The target is a putative pterin-4-alpha-carbinolamine dehydratase from Modestobacter, and the binder is a nanobody; each chain is numbered sequentially from its first residue.

Target sequence: MARRILLNPDELSDALEELPEWAGDVHGIHRRVKGIDFRSAARCVTALADVAEELDHHPDVEISYGNLTVHLITHSVDGVTELDVEFARRADVHLDDAGETA

Starting nanobody: QVQLQESGGGLVQPGGSLRLSCAASGSIADFKAVGWYRQAPGKQREQVATIARNGETDYADSVKGRFTISRDNAKNTVYLQMNSLKPEDTAVYYCNAYWLDSSRNAVSSWGQGTQVTVSS

Structure prediction before any mutation:
């Protein structure tokens, strides 16, 4: 089970190699889906809510002018943790689907 | 530029205790996190314990309840108290610290390691 363990820069770099759609650093990681209408973005966020409940861990989300952006950081430790990476892995299923509807 | 030096390793019987120290050449108050890691022969390095700047700690499941990470900012030293040691705790133990430079880029440093051997 993924835990709230801070990743050092080397560990985060390794994790991001397995998450090619995600970018960022120890300040936070993010993925942006372009060319998505507002209703489709909202449906994707609803699907991400299931992931958030399963992990008891919640992303920061932006929907703006044809973009859906998901940001991950563990605010309590002001850094990226194993839990953020696990969220990203699960979120990719939904974000990949959303990107294909554009 | 920050250098880290581990000490306190050695040979100990199962059930015994050791206290590892990680001394930093600069102020540890600004580190974003300091962690203890270990690598047994033929295995990948694994995280053991972490202490964040705000004082929050976290532990690998295999050591939870037996190991305690702590720090002394005045001495620029982070400690790992290891109790109830088991043969599977045998490894080289490393400390790692990371912080943000003046451009807010993450920079990290690793120590050279200290050997812990738990043997009957």
């Amino acid at each position: 089970m993924a835990r709230r363990i801070l990743l050092n820069p080397d560990e985060l770099s390794d994790a991001l190699e397995e998450l090619p759609e995600w970018a960022g650093d120890v300040h936070g990681i993010h993925r942006r889906v372009k060319g998505i209408d507002f209703r489709s973005a909202a449906r994707c966020v609803t699907a991400l809510a299931d992931v958030a409940e399963e992990l008891d861990h919640h992303p920061d989300v932006e929907i703006s002018y044809g973009n859906l952006t998901v940001h991950l950081i563990t605010h309590s430790v002001d850094g990226v943790t194993e839990l953020d990476v696990e969220f990203a892995r699960r979120a990719d299923v939904h974000l990949d689907d959303a990107g294909e509807t554009a | 530029q920050v250098q880290l030096q581990e000490s306190g390793g050695g040979l100990v019987q199962p059930g015994g205790s050791l206290r590892l120290s990680c001394a930093a050449s600069g102020s540890i108050a600004d580190f974003k996190a300091v962690g203890w890691y270990r690598q047994a022969p033929g295995k990948q390095r694994e995280q053991v314990a972490t202490i964040a700047r705000n004082g929050e700690t976290d532990y690998a499941d295999s050591v939870k309840g037996r190991f305690t990470i702590s720090r002394d900012n005045a001495k620029n030293t982070v400690y790992l108290q290891m109790n109830s040691l088991k043969p599977e705790d045998t490894a080289v133990y490393y400390c790692n610290a990371y912080w943000l430079d003046s451009s807010r880029n993450a920079v990290s440093s690793w120590g050279q390691g200290t050997q812990v051997t738990v043997s009957s």

Everything here, structures and outcomes alike, is computed rather than measured: the verdicts are predictions of binding taken from a model's own score for the interface.

## Trial 1: K32M, E56R, Y98R, L100F

The starting design is the first current lead, and four of its residues change together. In CDR1, K32 forms a salt bridge with the target's D78 and a side-chain hydrogen bond to that residue's backbone. In CDR2, E56 lies against target V77. In CDR3, Y98 nestles among N8, P9 and V26, while L100 rests on H27.

Predicted binding is reduced, so the starting design stays the lead. The model cannot place the variant reliably, which leaves no new contacts to read. One plausible contributor is Y98R, which puts a charge where an aromatic ring had sat against P9 and V26, but the four substitutions are not separated.

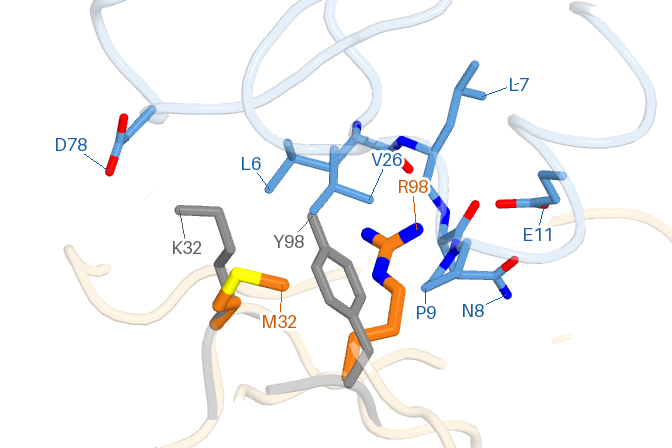
Y98R and K32M laid onto the earlier design's pose, with the old side chains gray, the new ones orange and target residues including N8, P9, V26 and D78 blue. Throughout, dashed lines are the polar contacts of just the one model drawn; the text goes by what most predictions agree on, which may be fewer bonds.

## Trial 2: D58I

D58, in CDR2, touches the target's I5 and hydrogen-bonds through its side chain to the I5 backbone. The substitution trades this small charged residue for a greasy one.

By the model, the variant is more likely to bind, and it becomes the current lead. I58 reaches I5, L6 and V77. Nearby, K32 now touches H27 and T50 touches L6, though R104 loses a backbone hydrogen bond to H27. The likely reason is that a negative charge is a poor fit beside these nonpolar target residues, even with a hydrogen bond to offset it.

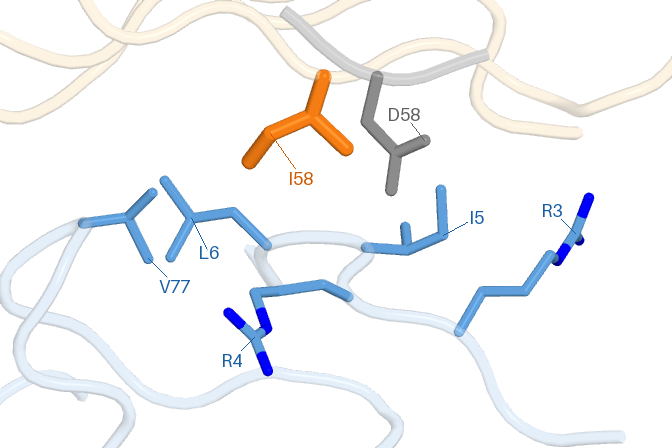
D58I beside the target's I5, L6 and V77.

## Trial 3: Y98W

In the current lead, Y98 sits against the target's N8, P9 and V26, and its side chain hydrogen-bonds to the backbone of L7. Tryptophan is larger and still aromatic.

Predicted binding is unchanged, and Y98 stays. W98 keeps its three neighbors and adds L6, but gives up the bond to L7. Elsewhere, R104 regains its backbone bond to H27, while K32 and T50 lose their newer contacts and Q47 loses a side-chain bond to the L6 backbone. Swapping one aromatic ring for another probably preserves most of what matters here.

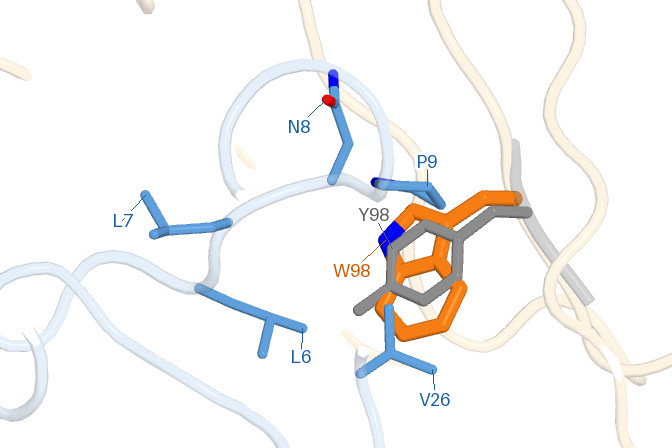
Y98W among the target's L6, L7, N8, P9 and V26.

## Trial 4: I58G

Position 58 is tested again, this time by removing the side chain that touches I5, L6 and V77 on the target.

The model sees no real difference in affinity, so I58 remains in the lead. G58 only grazes I5, while T50 shifts from L6 to I5 and A33 settles against L6. If glycine does as well as isoleucine, the gain in trial 2 may owe more to losing aspartate's charge than to adding greasy contact.

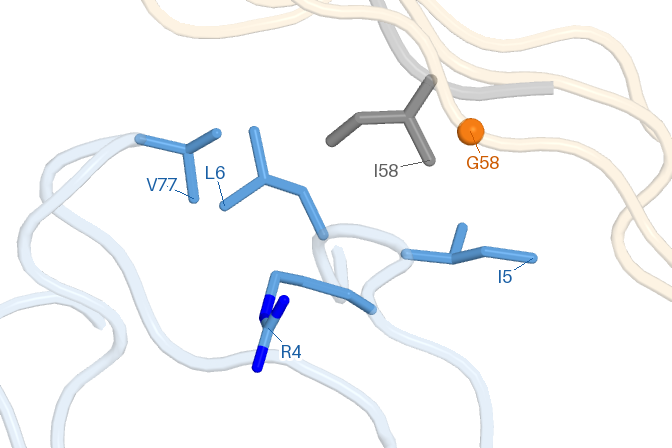
I58G near the target's R4, I5, L6 and V77.

## Trial 5: I58D, W99Y, S103Y, S108D

I58 returns to aspartate, giving up a side chain that touches I5, L6 and V77. Three CDR3 residues change with it: W99 and S103, which have no steady contact with the target, and S108, which sits against P9.

The combination is predicted to weaken binding severely, and the lead is kept. No dependable pose emerges. Two new negative charges, at 58 and 108, would face mostly nonpolar target residues, which may explain part of the loss; the share of each substitution is unknown.

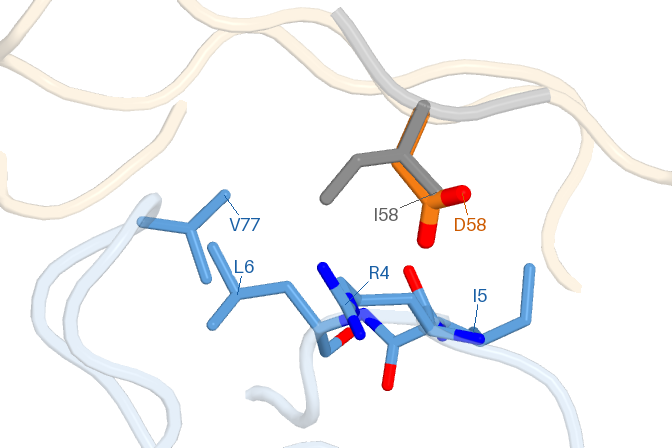
I58D laid onto the earlier design's pose, near the target's R4, I5, L6 and V77.

## Trial 6: K32L

K32, in CDR1, now touches the target's V26 and H27 as well as keeping its salt bridge and hydrogen bond with D78. Leucine can make neither of those polar interactions.

Predicted affinity is nonetheless higher, and L32 enters the current lead. The new side chain touches only H27, so the contact list does not explain the gain. One possibility is that holding lysine's charge at the interface costs more than its bonds to D78 repay.

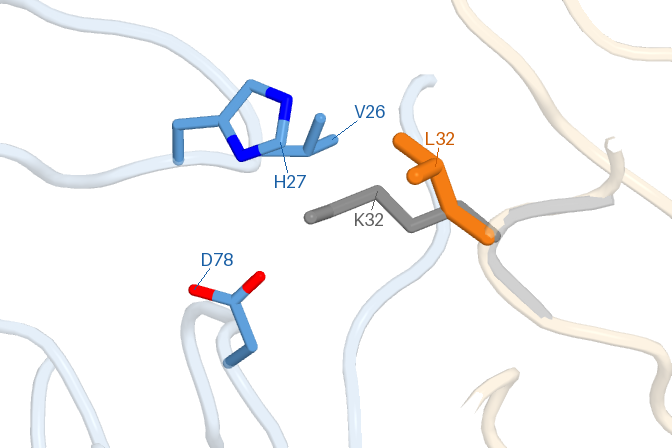
K32L near the target's V26, H27 and D78.

## Trial 7: A52L, Y98H

A52, in CDR2, lightly touches the target's L6 and V77. Y98 still occupies its place against N8, P9 and V26.

This pair is predicted to impair binding badly, so both original residues stay. The model finds no trustworthy arrangement for it. Leucine may be too bulky for position 52, or histidine too polar for position 98; the trial cannot tell these apart.

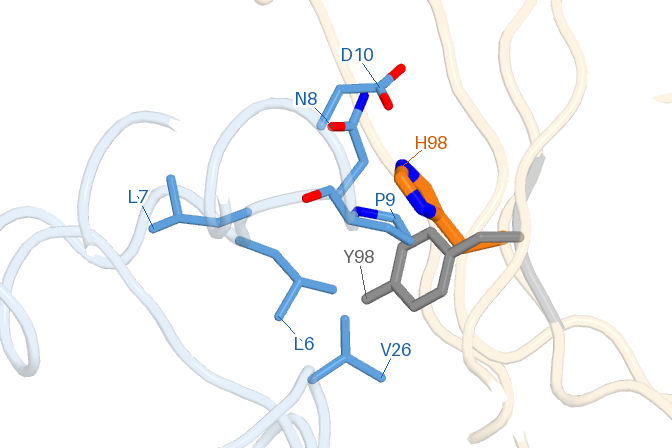
Y98H laid onto the earlier design's pose, near the target's L6, L7, N8, P9, D10 and V26.

## Trial 8: A29S, E56G, I58G, Y98W

Two substitutions seen before, I58G and Y98W, return alongside two others. A29, in CDR1, has no steady target contact. E56 sits against V77, I58 against R4, I5 and L6, and Y98 against N8, P9 and V26.

Together they are predicted to strengthen binding, and all four are carried forward. W98 now spans L6, L7, N8 and P9, T50 meets I5, and Q47 contacts and hydrogen-bonds to E11. In exchange, L100 loses H27 and W110 loses a hydrogen bond to D10. I58G and Y98W made no difference singly in an earlier lead, so removing E56's charge beside V77 may help, though no variant isolates it.

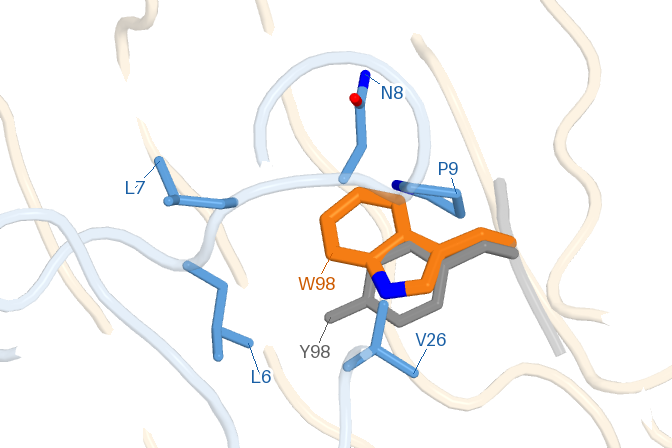
Y98W among the target's L6, L7, N8, P9 and V26.

## Trial 9: A33L

A33, in CDR1, just brushes the target's L6. Leucine keeps the nonpolar character but takes up much more space.

Predicted binding is greatly reduced, and A33 stays. No reliable pose is found. As this is a single change, the loss belongs to leucine, most simply because the site has little room for it.

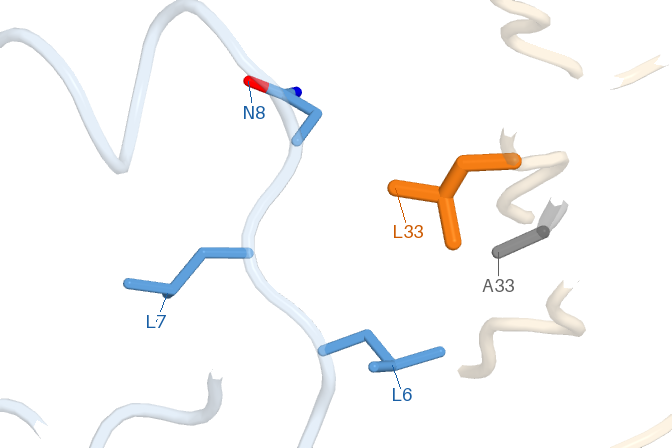
A33L near the target's L6, L7 and N8.

## Trial 10: L32Y, G56Q, Y59W, N96D

L32 rests on the target's H27; G56 skims S76 and V77; Y59, also in CDR2, skims A2; and N96, in CDR3, hydrogen-bonds to N8.

The model rates this variant far less likely to bind, and the lead is unchanged. Again the pose is unreliable. N96D replaces a neutral amide with a negative charge and may upset the bond to N8, but any of the four could be responsible.

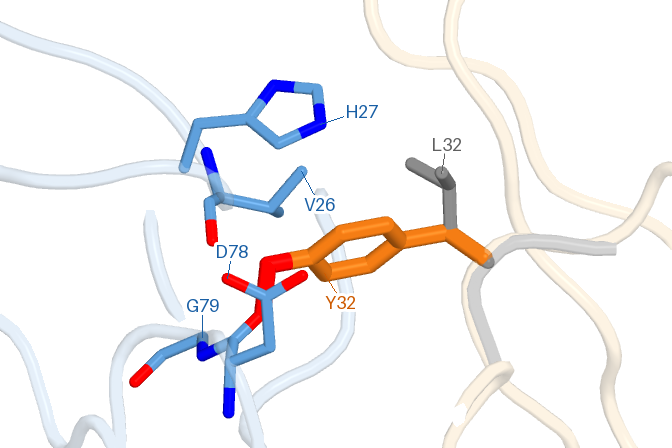
L32Y near the target's V26, H27, D78 and G79.

## Trial 11: A33S, L100M

A33 has its faint contact with the target's L6, and L100 has only a faint one with H27. Serine is close to alanine in size, and methionine is a longer, flexible nonpolar residue.

Predicted binding is improved, and both substitutions join the current lead. M100 now lies against D25 and H27, while S33 touches L6 as lightly as A33 did. R53, in CDR2, gains a salt bridge with D78 and both contact and a hydrogen bond with H27. L32 loses H27, and Q47 loses E11. The new pairing of opposite charges, R53 with D78, is a likely source of the gain, but it cannot be assigned to either substitution.

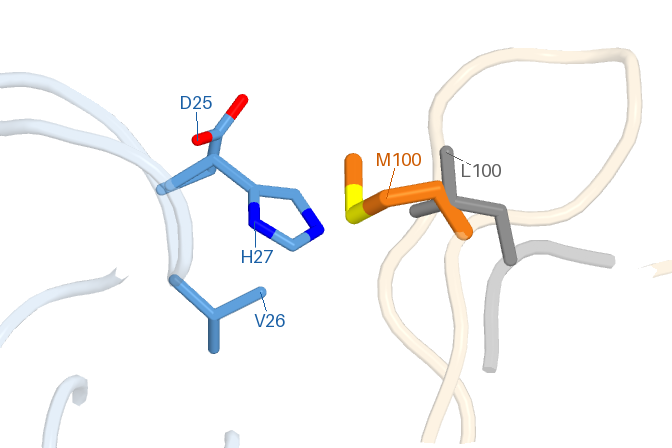
L100M near the target's D25, V26 and H27.

## Trial 12: S33L, Y59H

S33 grazes the target's L6, and Y59 grazes A2 and I5.

The pair is predicted to weaken binding drastically, and neither change is kept. The model cannot settle on a pose. Leucine's bulk at 33 is the likelier cause, given trial 9, although H59 may add to the harm.

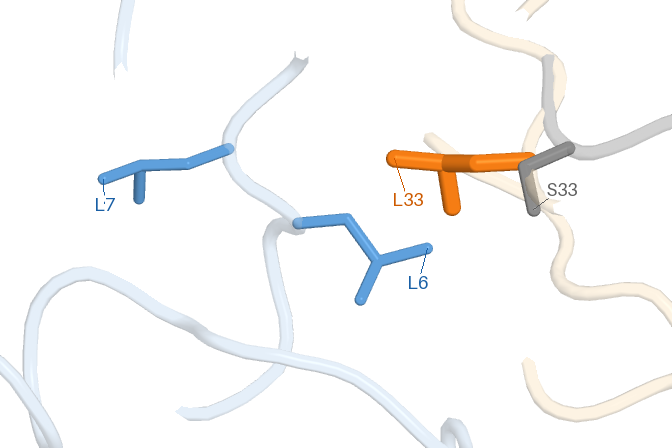
S33L laid onto the earlier design's pose, near the target's L6 and L7.

## Trial 13: S33G, S108G

Both serines lose their side chains. S33 lightly touches the target's L6, and S108 sits against P9.

Predicted affinity is lower, so the serines remain. G33 still skims L6, but G108 has no steady contact. L32 regains H27 and Q47 regains its bond to E11, yet R53 loses all its interactions with H27 and D78. Losing that salt bridge may account for the drop, whichever glycine is behind it.

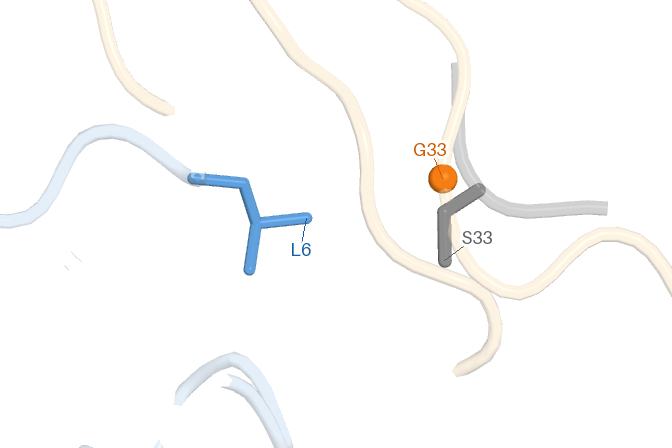
S33G near the target's L6.

## Trial 14: S33D, T50S, G58Q, W98D

S33 and G58 make only light contacts, with the target's L6 and with R4 and I5 respectively. T50 sits against I5, and W98 covers L6, L7, N8, P9 and V26.

Predicted binding is sharply reduced, and the lead holds. No dependable pose is found. W98D probably does much of the damage, since it replaces a broad aromatic surface with a small charge, but the other three are not cleared.

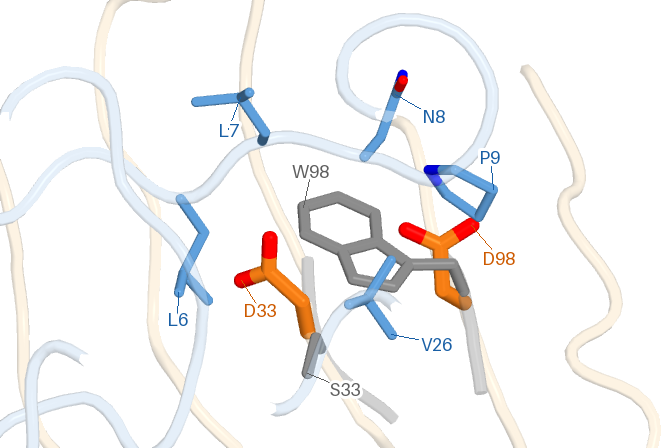
W98D and S33D laid onto the earlier design's pose, near the target's L6, L7, N8, P9 and V26.

## Trial 15: A52G, R53S, G58I, Y59R

All four sites are in CDR2. A52 lies against the target's V77; R53 holds H27 and D78; G58 skims R4 and I5; Y59 skims A2 and I5.

By the model, this variant is far less likely to bind, and nothing is carried forward. Its pose is not reliable. Serine cannot replace arginine's salt bridge with D78, which is a reasonable partial explanation, though the effects remain tangled.

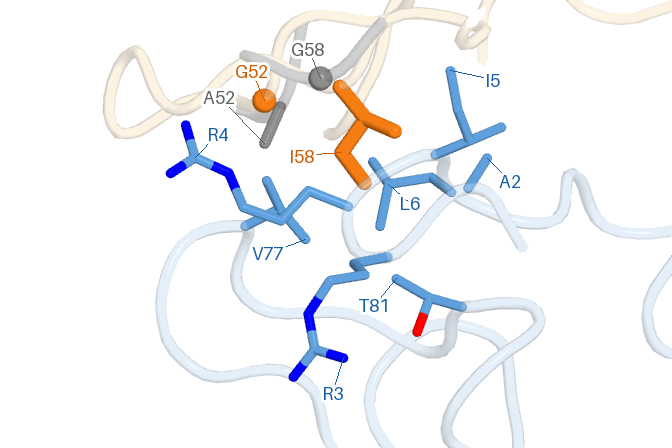
G58I and A52G laid onto the earlier design's pose, near target residues including A2, R4, I5, L6 and V77.

## Trial 16: G56S

G56 makes only slight contact with the target's S76 and V77. Serine adds a small polar side chain.

Even so, the substitution is predicted to impair binding severely, and glycine stays. The pose is lost, and the contacts do not explain why. Perhaps the loop now depends on glycine's flexibility, since the larger E56 was tolerated in earlier leads.

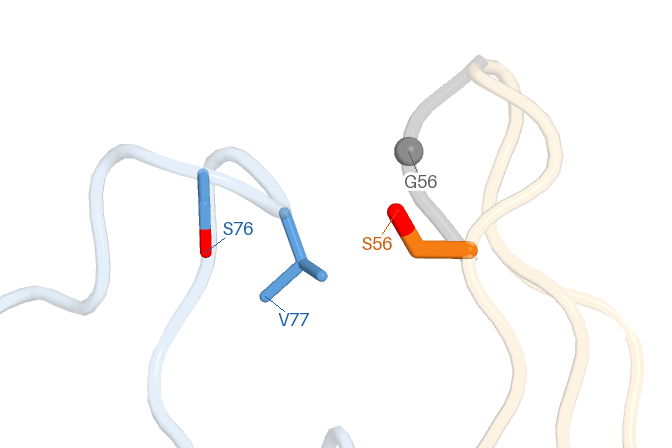
G56S near the target's S76 and V77.

## Trial 17: N54H

N54, in CDR2, hydrogen-bonds through its side chain to the backbone of the target's S76.

Predicted binding falls steeply, and N54 is retained. H54 merely skims D78, and T57 loses its backbone hydrogen bond to R4. The loss of asparagine's bond to S76 is the simplest explanation.

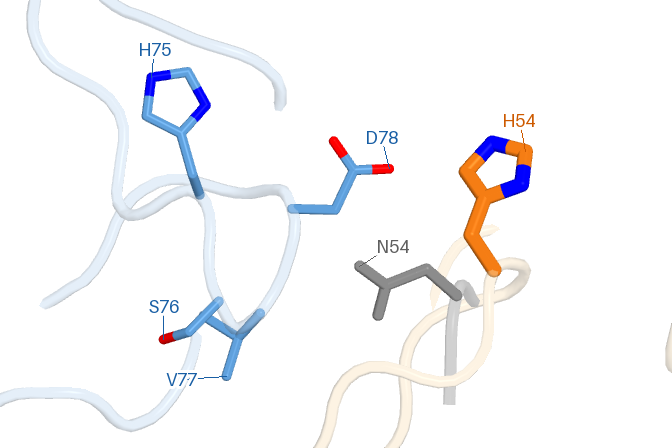
N54H near the target's H75, S76, V77 and D78.

## The final design

The best design overall is the lead set in trial 11, which is predicted to bind far better than the start. It carries A29S, K32L, A33S, E56G, D58G, Y98W and L100M.

Final nanobody: QVQLQESGGGLVQPGGSLRLSCAASGSISDFLSVGWYRQAPGKQREQVATIARNGGTGYADSVKGRFTISRDNAKNTVYLQMNSLKPEDTAVYYCNAWWMDSSRNAVSSWGQGTQVTVSS

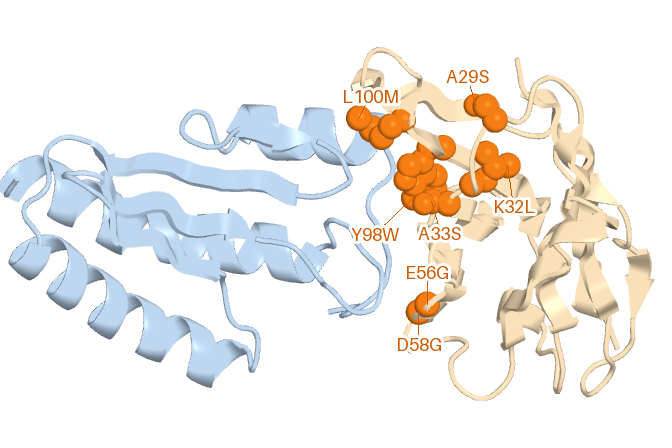
The whole final complex, with the target pale blue, the binder pale orange and the side chains that differ from the start shown as orange spheres.

## What this target wants from a binder

The predictions favor a broad aromatic residue at binder position 98, against the target's L6 to P9 and V26. Tyrosine and tryptophan both serve, while every variant with arginine, histidine or aspartate there fares worse, always in company with other changes. Position 100 appears to suit a flexible nonpolar residue that reaches H27 and D25.

In CDR2, N54 should stay for its bond to S76, and R53 looks valuable for its hold on H27 and D78. Position 58 does better without aspartate, and glycine suffices. Glycine at 56 is best left alone in the final design. In CDR1, position 33 needs a small residue, with leucine the clear thing to avoid, and position 32 favors leucine over lysine despite the nearby D78.

More broadly, the predictions favor keeping negative charge away from the nonpolar stretch around I5, L6 and V77, and adding bulk only where there is room for it.